# Reading a Binder Interface One Replacement at a Time

The target is a Roadblock/LAMTOR2 domain-containing protein from an unclassified Candidatus Bathyarchaeota archaeon. The binder is a 63-residue minibinder. The structures and binding effects described here are all computed predictions; none has been measured.

Target sequence: MSREERVLEALKESEDGLTIQEVIRKTGISKTAAIKYLATFKMAGKADFVESGPTRLWRLVTHKRVKKPSGKGGILKSLLRELTERADLTGSAIVKGEGVVLAAVLPKNMDYDKLETLASSLMRAGVRSIELAGMERFEEITVKGSKGRILALNEDGTFLIAFCKPDTMLGSVKLEMEELSKRIREALDSE

Starting binder sequence: SRRERRLARRFEREFREAMRSGDDEEYAFLLIKIYEAIEIYGNEDLKALRDRFIEAMEEEDDQ

Here is the predicted structure of the unmutated complex.
Amino acid sequence: MSREERVLEALKESEDGLTIQEVIRKTGISKTAAIKYLATFKMAGKADFVESGPTRLWRLVTHKRVKKPSGKGGILKSLLRELTERADLTGSAIVKGEGVVLAAVLPKNMDYDKLETLASSLMRAGVRSIELAGMERFEEITVKGSKGRILALNEDGTFLIAFCKPDTMLGSVKLEMEELSKRIREALDSE
Amino acid sequence: SRRERRLARRFEREFREAMRSGDDEEYAFLLIKIYEAIEIYGNEDLKALRDRFIEAMEEEDDQ
């Protein structure tokens, strides 16, 4: 029986879950191996832990709650993929107000450095322009080029960016992005 | 990128803190965060950090 299988069997046999120390004791594998397998199982959605005071109890996921991407970044990436596909975008991103990328579906010929620079530039231009014009809060910006369009919405400091084809109907994209913003807020608030 | 470098520096700090504590749950928590960051960014520096963290834990096991 492989070390991986021994960890799964130990979790399966436990009704209330196991601490990492208990997994090590039951399986006889090294501490590092147990930690690696448990972390991998959590990333895959096969195992999770619950907190009981200072203690974390690891157990198999017994209900069908699929966390394809693990953690908030993975959830956000999954939401962006859905948006990108539904709205036929060339890319999309979620960026915090200081230019920090939370998640992205990168367009062709773009990397994370260019994306951060682009997002920072759009945000600064929008905020500065609205401030100088006395219009208070920057809400959205559209940049139209000959080979593409960029639509960015400011949702309370979270910047949602869509990279669109040159003939994309931006009204429909904006509606999809507003719906996504609700789901992003829910994902960020839940954990 | 700037975000990736900031994240890597944060993980280096957390790595040192986890090694100082020796707390298995902190090791697991940090490893999960590093895996999540690698999934998002695919950055080779983050993968190297992961490997160094795992190696340090393995050295601890051997002692």
């Amino acid at each position: 029986m492989s070390r991986e299988e021994r960890v799964l069997e130990a979790l399966k046999e436990s009704e209330d879950g196991l601490t990492i120390q208990e997994v090590i004791r039951k399986t006889g594998i090294s501490k590092t191996a147990a930690i690696k397998y448990l972390a991998t199982f959590k990333m895959a959605g096969k195992a999770d832990f619950v907190e009981s005071g200072p203690t974390r109890l690891w157990r198999l996921v017994t209900h069908k709650r699929v966390k394809k991407p693990s953690g908030k970044g993975g959830i956000l990436k999954s939401l962006l993929r859905e948006l990108t596909e539904r709205a036929d975008l060339t890319g999309s991103a979620i960026v915090k107000g200081e230019g920090v990328v939370l998640a992205a579906v990168l367009p062709k010929n773009m990397d994370y450095d260019k994306l951060e620079t682009l997002a920072s530039s759009l945000m600064r231009a929008g905020v500065r322009s609205i401030e100088l014009a006395g219009m208070e809060r920057f809400e959205e910006i559209t940049v139209k080029g000959s080979k593409g369009r960029i639509l960015a919405l400011n949702e309370d400091g979270t910047f949602l960016i869509a990279f669109c084809k040159p003939d994309t109907m931006l009204g429909s994209v904006k509606l999809e992005m507003e719906e996504l913003s609700k789901r992003i807020r829910e994902a960020l608030d839940s954990e | 990128s700037r975000r990736e470098r900031r994240l890597a520096r944060r993980f280096e700090r957390e790595f040192r803190e986890a090694m100082r504590s020796g707390d298995d749950e902190e090791y697991a928590f940090l490893l999960i965060k590093i895996y999540e960051a690698i999934e998002i960014y695919g950055n080779e520096d983050l993968k190297a950090l992961r490997d160094r963290f795992i190696e340090a834990m393995e050295e601890e096991d051997d002692q």

The site is mostly helical, running from the target's Ile20 to its Met43, with strand residues such as Arg56 and Trp58 alongside. It mixes apolar residues (Ile20, Ile35, Ala39, Met43) with positive ones (Lys31, Lys36, Lys42).

In the starting model, the binder's helix 2 makes most of the contacts. Its Leu31, Ile32 and Tyr35 lie against the apolar residues, while its Asp24 pairs with the target's Lys31. Helix 3 reaches the target's Thr32, Lys31 and Lys36. Each step below makes one or more replacements in the best design so far, and a replacement is kept only if the new design is predicted to bind better.

## Step 1: R3A, A28L and D61E

Arg3, on binder helix 1, packs against the target's Val101 and hydrogen-bonds to its backbone. Ala28, on helix 2, only grazes the target's Ile20, Ile35 and Trp58. Asp61, on helix 3, hydrogen-bonds to the target's Thr32, including its backbone.

Together, the three replacements are predicted to be beneficial, and all are carried forward. Ala3 has no steady contact, so the link to Val101 seems dispensable in this combination. Leu28 now packs against the target's Ile20, Ile35, Leu38, Ala39 and Trp58. Glu61 keeps the hydrogen bonds to Thr32 and adds contacts with Ser30 and Lys31. The likeliest reason is that leucine's larger apolar side chain covers a greasy patch that alanine left open, though no replacement is tested alone.

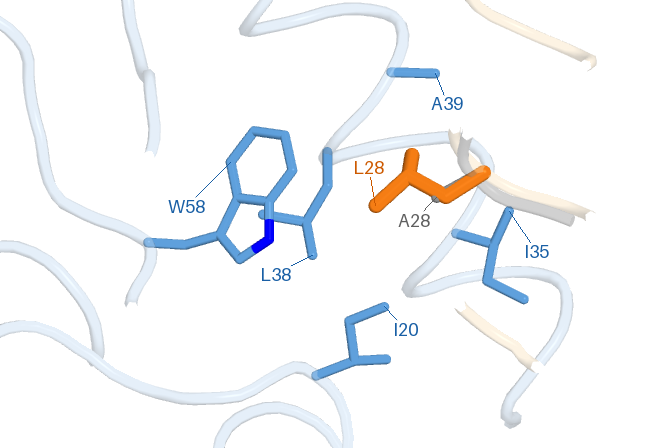
Close-up of A28L, with the old alanine in gray, the new leucine in orange and the target's Ile20, Ile35, Leu38, Ala39 and Trp58 in blue. The close-ups each come from a single predicted structure, whose polar contacts are dashed; the text follows the consensus of the predictions, so the two can differ.

## Step 2: L28A and E39Q

This step puts alanine back at position 28, where Leu28 packs against five target residues. It also changes Glu39, further along helix 2, which packs against the target's Met43.

The pair is predicted to weaken binding greatly, so the best design so far stands. Ala28 is back to light touches on the target's Ile20, Ile35, Ala39 and Trp58, and Gln39 has only a slight contact with Met43. The binder's Glu25 also loses its salt bridge with the target's Arg56. Alanine is probably too small to fill the space leucine occupied, but E39Q may share the blame.

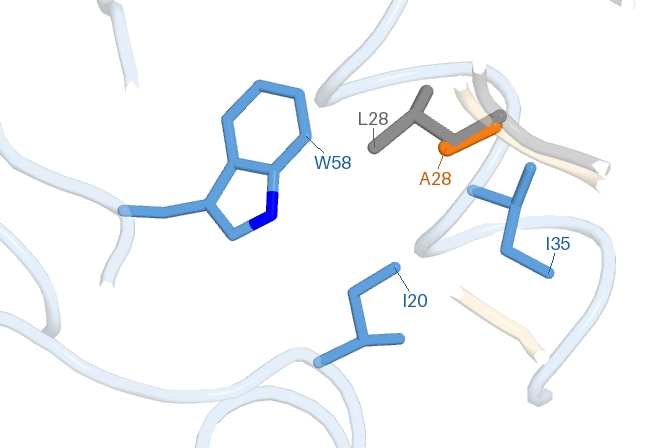
Close-up of L28A beside the target's Ile20, Ile35 and Trp58.

## Step 3: E25D and Y27R

Both positions are on helix 2. Glu25 packs against the target's Ile20 and Arg56 and forms a salt bridge with Arg56. Tyr27 packs against the target's Ile35.

The prediction is that this pair strengthens binding, and both replacements join the best design so far. The contacts do not explain why. Asp25 touches Ile20 and Arg56 only lightly, and Arg27 still packs against Ile35 but sits near the target's Lys31, which carries the same charge. Elsewhere, the binder's Leu31 gains contact with Ile35 while its Asp24 loses it.

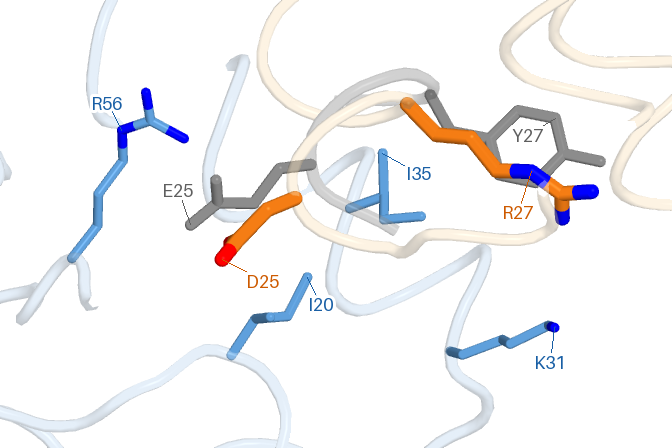
Close-up of E25D and Y27R with the target's Ile20, Lys31, Ile35 and Arg56.

## Step 4: L28I, F29W and L31Y

Three neighbors on helix 2 change at once. Leu28 packs against the target's Ile35, Leu38, Ala39 and Trp58; Phe29 against its Phe49 and Arg56; and Leu31 against its Ile35, Lys36 and Ala39.

This combination is predicted to be strongly deleterious and is dropped. Ile28 keeps its predecessor's contacts and adds Ile20, so the contact list at that position does not account for the loss. Trp29, however, leaves Phe49 and Arg56 for the target's Lys42, and Tyr31 loses Ile35. The binder's Tyr35, Glu36 and Glu39 each lose a contact too. One plausible reason is that the bulkier aromatic side chains do not fit here without disturbing their neighbors.

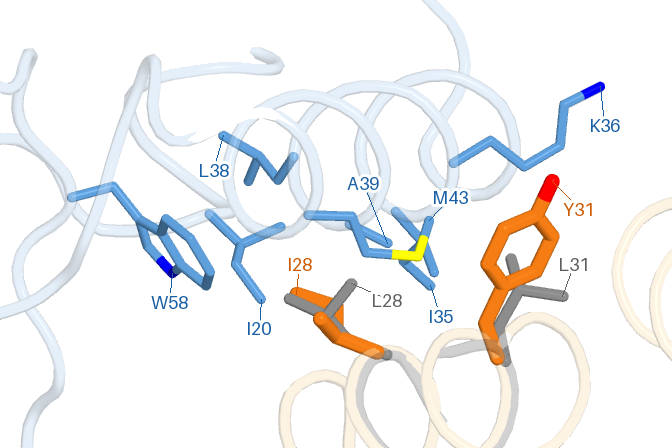
Close-up of L28I and L31Y with the target's Ile20, Ile35, Lys36, Leu38, Ala39, Met43 and Trp58.

## Step 5: R27V, F29V and E58K

Arg27 packs against the target's Ile35, close to Lys31. Phe29 packs against the target's Phe49 and Arg56. On helix 3, Glu58 packs against the target's Thr32 and forms a salt bridge with its Lys36.

Binding is predicted to weaken, and none of the three is kept. Val27 barely reaches Ile35, Val29 keeps Phe49 but not Arg56, and Lys58 still packs against Thr32. The clearest likely fault is charge: Lys58 replaces an attraction to Lys36 with a repulsion. The step cannot show how much each replacement costs.

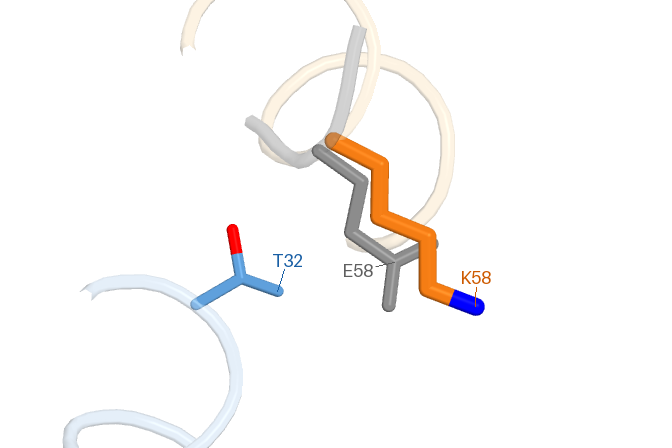
Close-up of E58K at the target's Thr32.

## Step 6: F29W and E61G

Phe29 again packs against the target's Phe49 and Arg56. Glu61 packs against the target's Ser30 and Lys31, and its side chain hydrogen-bonds to Thr32 and to the backbone of Lys31 and Thr32.

The outcome is predicted to be deleterious, leaving the best design so far unchanged. Trp29 keeps Phe49 but loses Arg56, while Gly61 has no steady contact at all. Glycine has no side chain with which to replace glutamate's contacts, which probably contributes, although F29W is not ruled out.

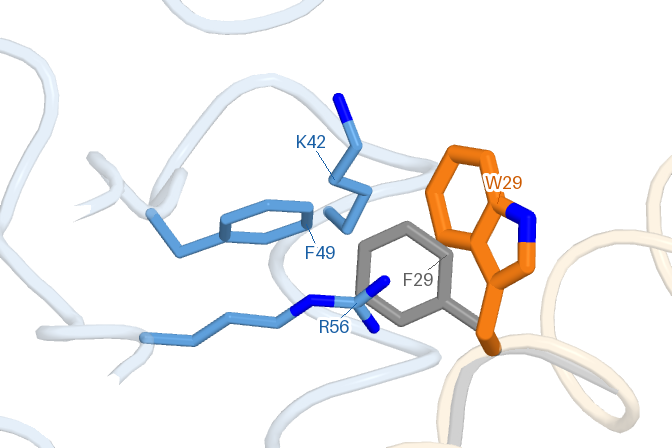
Close-up of F29W near the target's Lys42, Phe49 and Arg56.

## Step 7: F29M and D45A

Position 29 now receives a flexible apolar residue in place of Phe29, which packs against the target's Phe49 and Arg56. Asp45, on helix 3, has no steady contact with the target.

The pair is predicted to be beneficial, and both replacements are carried forward. Met29 keeps Phe49 and Arg56 and adds Trp58, while the binder's Asp25 gains a salt bridge with Arg56. Ala45 touches nothing, as Asp45 did. The added apolar contact at Trp58 is a reasonable explanation, though D45A could have an effect that contacts do not show.

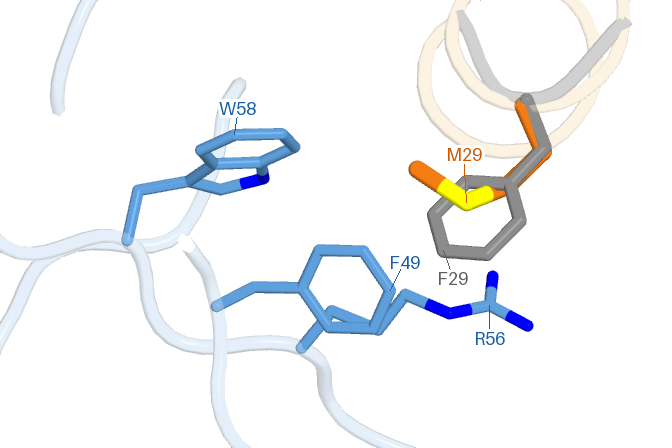
Close-up of F29M with the target's Phe49, Arg56 and Trp58.

## Step 8: L28V, L31I and E39A

Leu28 packs against the target's Ile20, Ile35, Leu38, Ala39 and Trp58. Leu31 packs against its Ile35, Lys36 and Ala39, and Glu39 against its Met43.

A large loss of binding is predicted, so all three are rejected. Val28 no longer reaches Ile20 or Leu38, Ile31 keeps only Ala39, and Ala39 of the binder has no steady contact. Asp24 gains a salt bridge with the target's Lys31 and a hydrogen bond to its Gln21, but this does not rescue the design. Lost apolar coverage is the likely cause, shared among the replacements in unknown proportion.

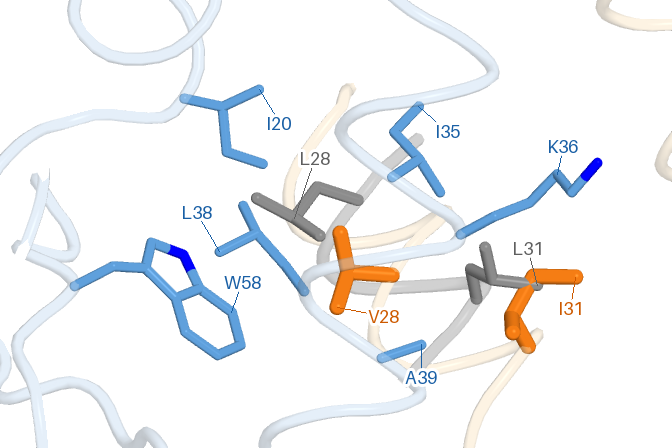
Close-up of L28V and L31I with the target's Ile20, Ile35, Lys36, Leu38, Ala39 and Trp58.

## Step 9: D25E and I32L

Asp25 forms a salt bridge with the target's Arg56. Ile32, also on helix 2, packs against the target's Ala39, Lys42 and Trp58.

These changes are predicted to weaken binding and are not kept. Glu25 preserves the salt bridge and adds contact with Ile20. Leu32 exchanges Trp58 for Met43, and the binder's Met29 also loses Trp58. Since leucine and isoleucine match in size and polarity, a difference in shape may matter, but the contacts do not settle it.

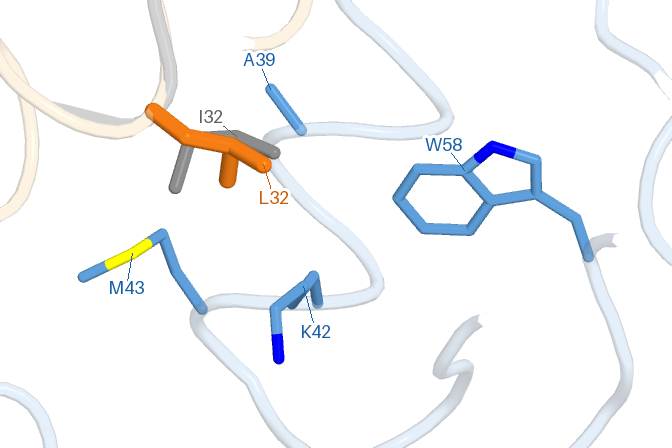
Close-up of I32L among the target's Ala39, Lys42, Met43 and Trp58.

## Step 10: E36M and M57S

Glu36, on helix 2, packs against the target's Met43. Met57, on helix 3, packs against the target's Thr32 and Ile35.

Here too the prediction is deleterious, and the best design so far remains in place. Met36 actually gains contacts, touching the target's Lys96 and Glu98 as well as Met43. Ser57 keeps Thr32 but loses Ile35, perhaps because serine is small and polar where an apolar partner is wanted. The two effects cannot be separated.

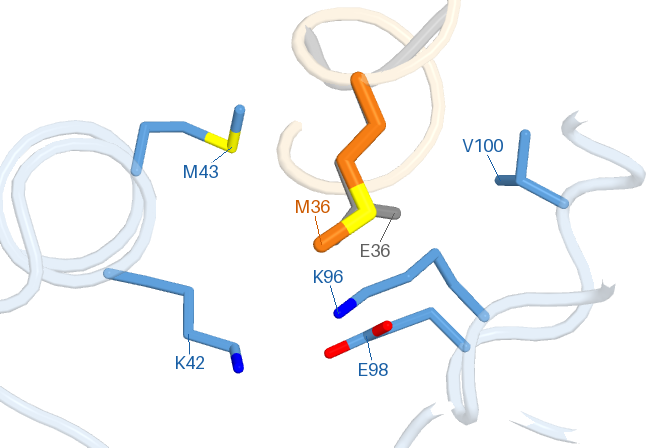
Close-up of E36M with the target's Lys42, Met43, Lys96, Glu98 and Val100.

## Step 11: M29I, L31W and I54V

Met29 packs against the target's Phe49, Arg56 and Trp58, and Leu31 against its Ile35, Lys36 and Ala39. Ile54, on helix 3, packs against the target's Lys36.

The three are predicted to be strongly deleterious together, and none is retained. Ile29 keeps only Phe49, Trp31 loses Ile35, and Val54 just brushes Thr32. The salt bridge between the binder's Asp25 and the target's Arg56 also disappears. Tryptophan's bulk may be hard to accommodate at position 31, but all three replacements lose contacts.

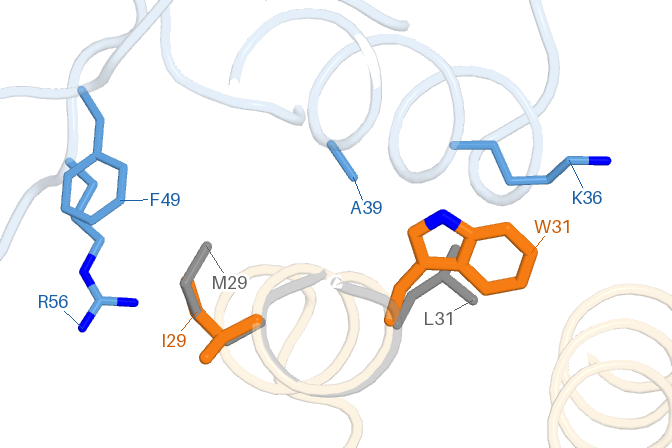
Close-up of M29I and L31W with the target's Lys36, Ala39, Phe49 and Arg56.

## Step 12: M29D and I40E

Both replacements introduce negative charge on helix 2. Met29 packs against the target's Phe49, Arg56 and Trp58, whereas Ile40 has no steady contact.

Binding is predicted to weaken, so Met29 and Ile40 stay. Asp29 forms a salt bridge with Arg56, but the binder's Asp25 loses its own, and the packing against Phe49 and Trp58 is gone. Glu40 still touches nothing. A charged side chain is probably a poor substitute for an apolar one beside two aromatic residues.

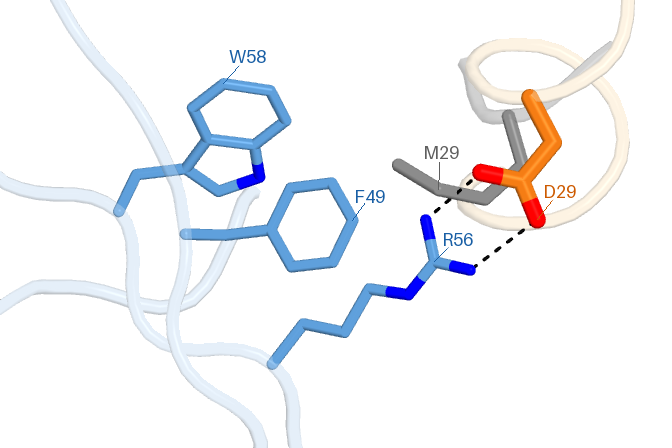
Close-up of M29D facing the target's Phe49, Arg56 and Trp58.

## Step 13: Y35V and E61N

Tyr35, on helix 2, packs against the target's Ala39 and Met43. Glu61 packs against the target's Lys31 and hydrogen-bonds to Thr32 and to the backbone of Lys31 and Thr32.

The pair is predicted to be deleterious and goes no further. Val35 keeps Met43 but loses Ala39, while Asn61 retains only a hydrogen bond to Thr32. Asparagine is shorter than glutamate and uncharged, which may explain its weaker hold near Lys31; Y35V may cost something as well.

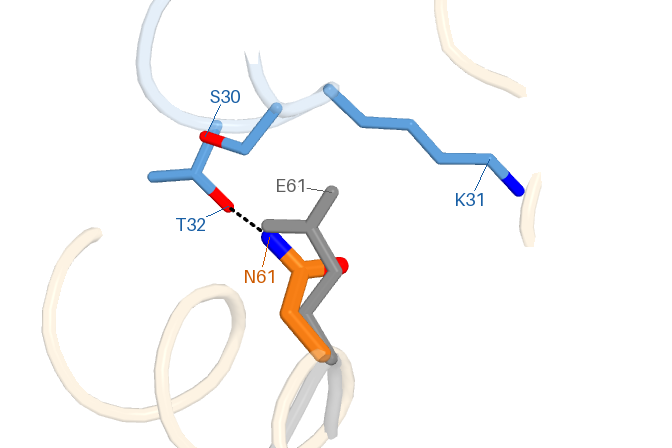
Close-up of E61N with the target's Ser30, Lys31 and Thr32.

## Step 14: R27Y, E39K and M57S

Arg27 packs against the target's Ile35, Glu39 against its Met43, and Met57 against its Thr32 and Ile35.

A strongly deleterious effect is predicted, and the best design so far is unchanged. The model does not place this variant reliably on the target, so its new contacts cannot be read. Lysine at position 39 does add positive charge near a lysine-rich surface, which may be unfavorable, but nothing here isolates it.

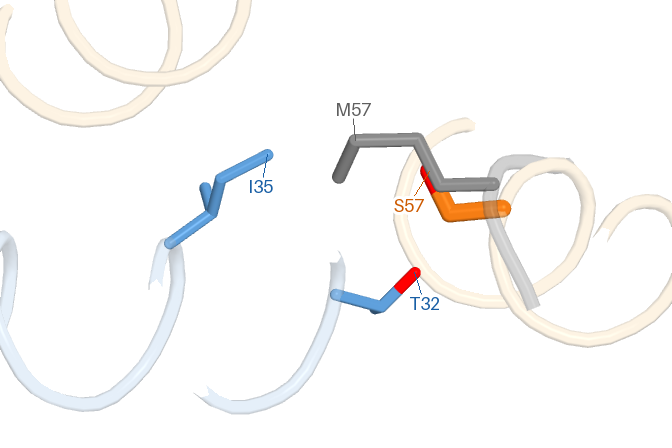
Close-up of M57S, with the variant laid onto the earlier design's pose, near the target's Thr32 and Ile35.

## Step 15: F11L and D25E

Phe11, on helix 1, has no steady contact with the target. Asp25 forms its salt bridge with the target's Arg56.

The pair is predicted to be neutral, and neither replacement is adopted. Leu11 also makes no steady contact, and Glu25 keeps the salt bridge, as expected from its matching charge. The binder's Met29 loses contact with Trp58, yet no clear penalty is predicted.

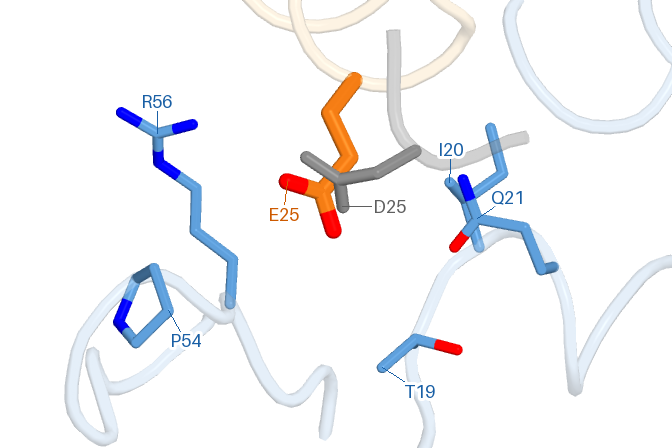
Close-up of D25E with the target's Thr19, Ile20, Gln21, Pro54 and Arg56.

## What this target wants from a binder

The overall best design is the one reached in step 7. It carries R3A, E25D, Y27R, A28L, F29M, D45A and D61E, and is predicted to bind far better than the start.

Final binder sequence: SRAERRLARRFEREFREAMRSGDDDERLMLLIKIYEAIEIYGNEALKALRDRFIEAMEEEEDQ

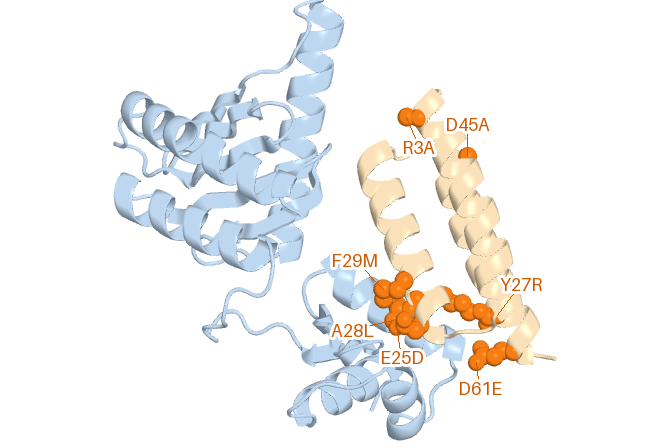
The whole final complex, with the target in pale blue, the binder in pale orange and the side chains that differ from the start as orange spheres.

The predictions favor an apolar core on binder helix 2. Position 28 is the most consistent case: leucine arrives with a gain, and alanine, isoleucine and valine each appear in a strongly deleterious combination. Leucine also looks best at position 31, where tyrosine, isoleucine and tryptophan all accompany large losses. Position 29 favors methionine over every alternative tried, namely phenylalanine, tryptophan, valine, isoleucine and aspartate. Ile32 and Tyr35 are best left alone, on thinner evidence.

Around that core, the predictions favor negative charge facing the target's positive residues. Glu61 serves Lys31 and Thr32 better than glycine or asparagine seems to, and Glu58 suits Lys36. At position 25, aspartate and glutamate both pair with Arg56, and the choice between them appears minor. Glu39 is worth keeping, since glutamine, alanine and lysine all appear in strongly deleterious sets. Arginine at position 27 is favored, although its contacts do not say why. On helix 3, Met57 looks preferable to serine.

What to avoid, then, is shrinking or reshaping Leu28, placing bulky aromatics at position 31, burying charge at position 29, and putting lysine opposite the target's lysines. Most replacements were tested in company, so these are leanings rather than proofs. New contacts alone are also a poor guide: several variants gained some and were still predicted to bind less well.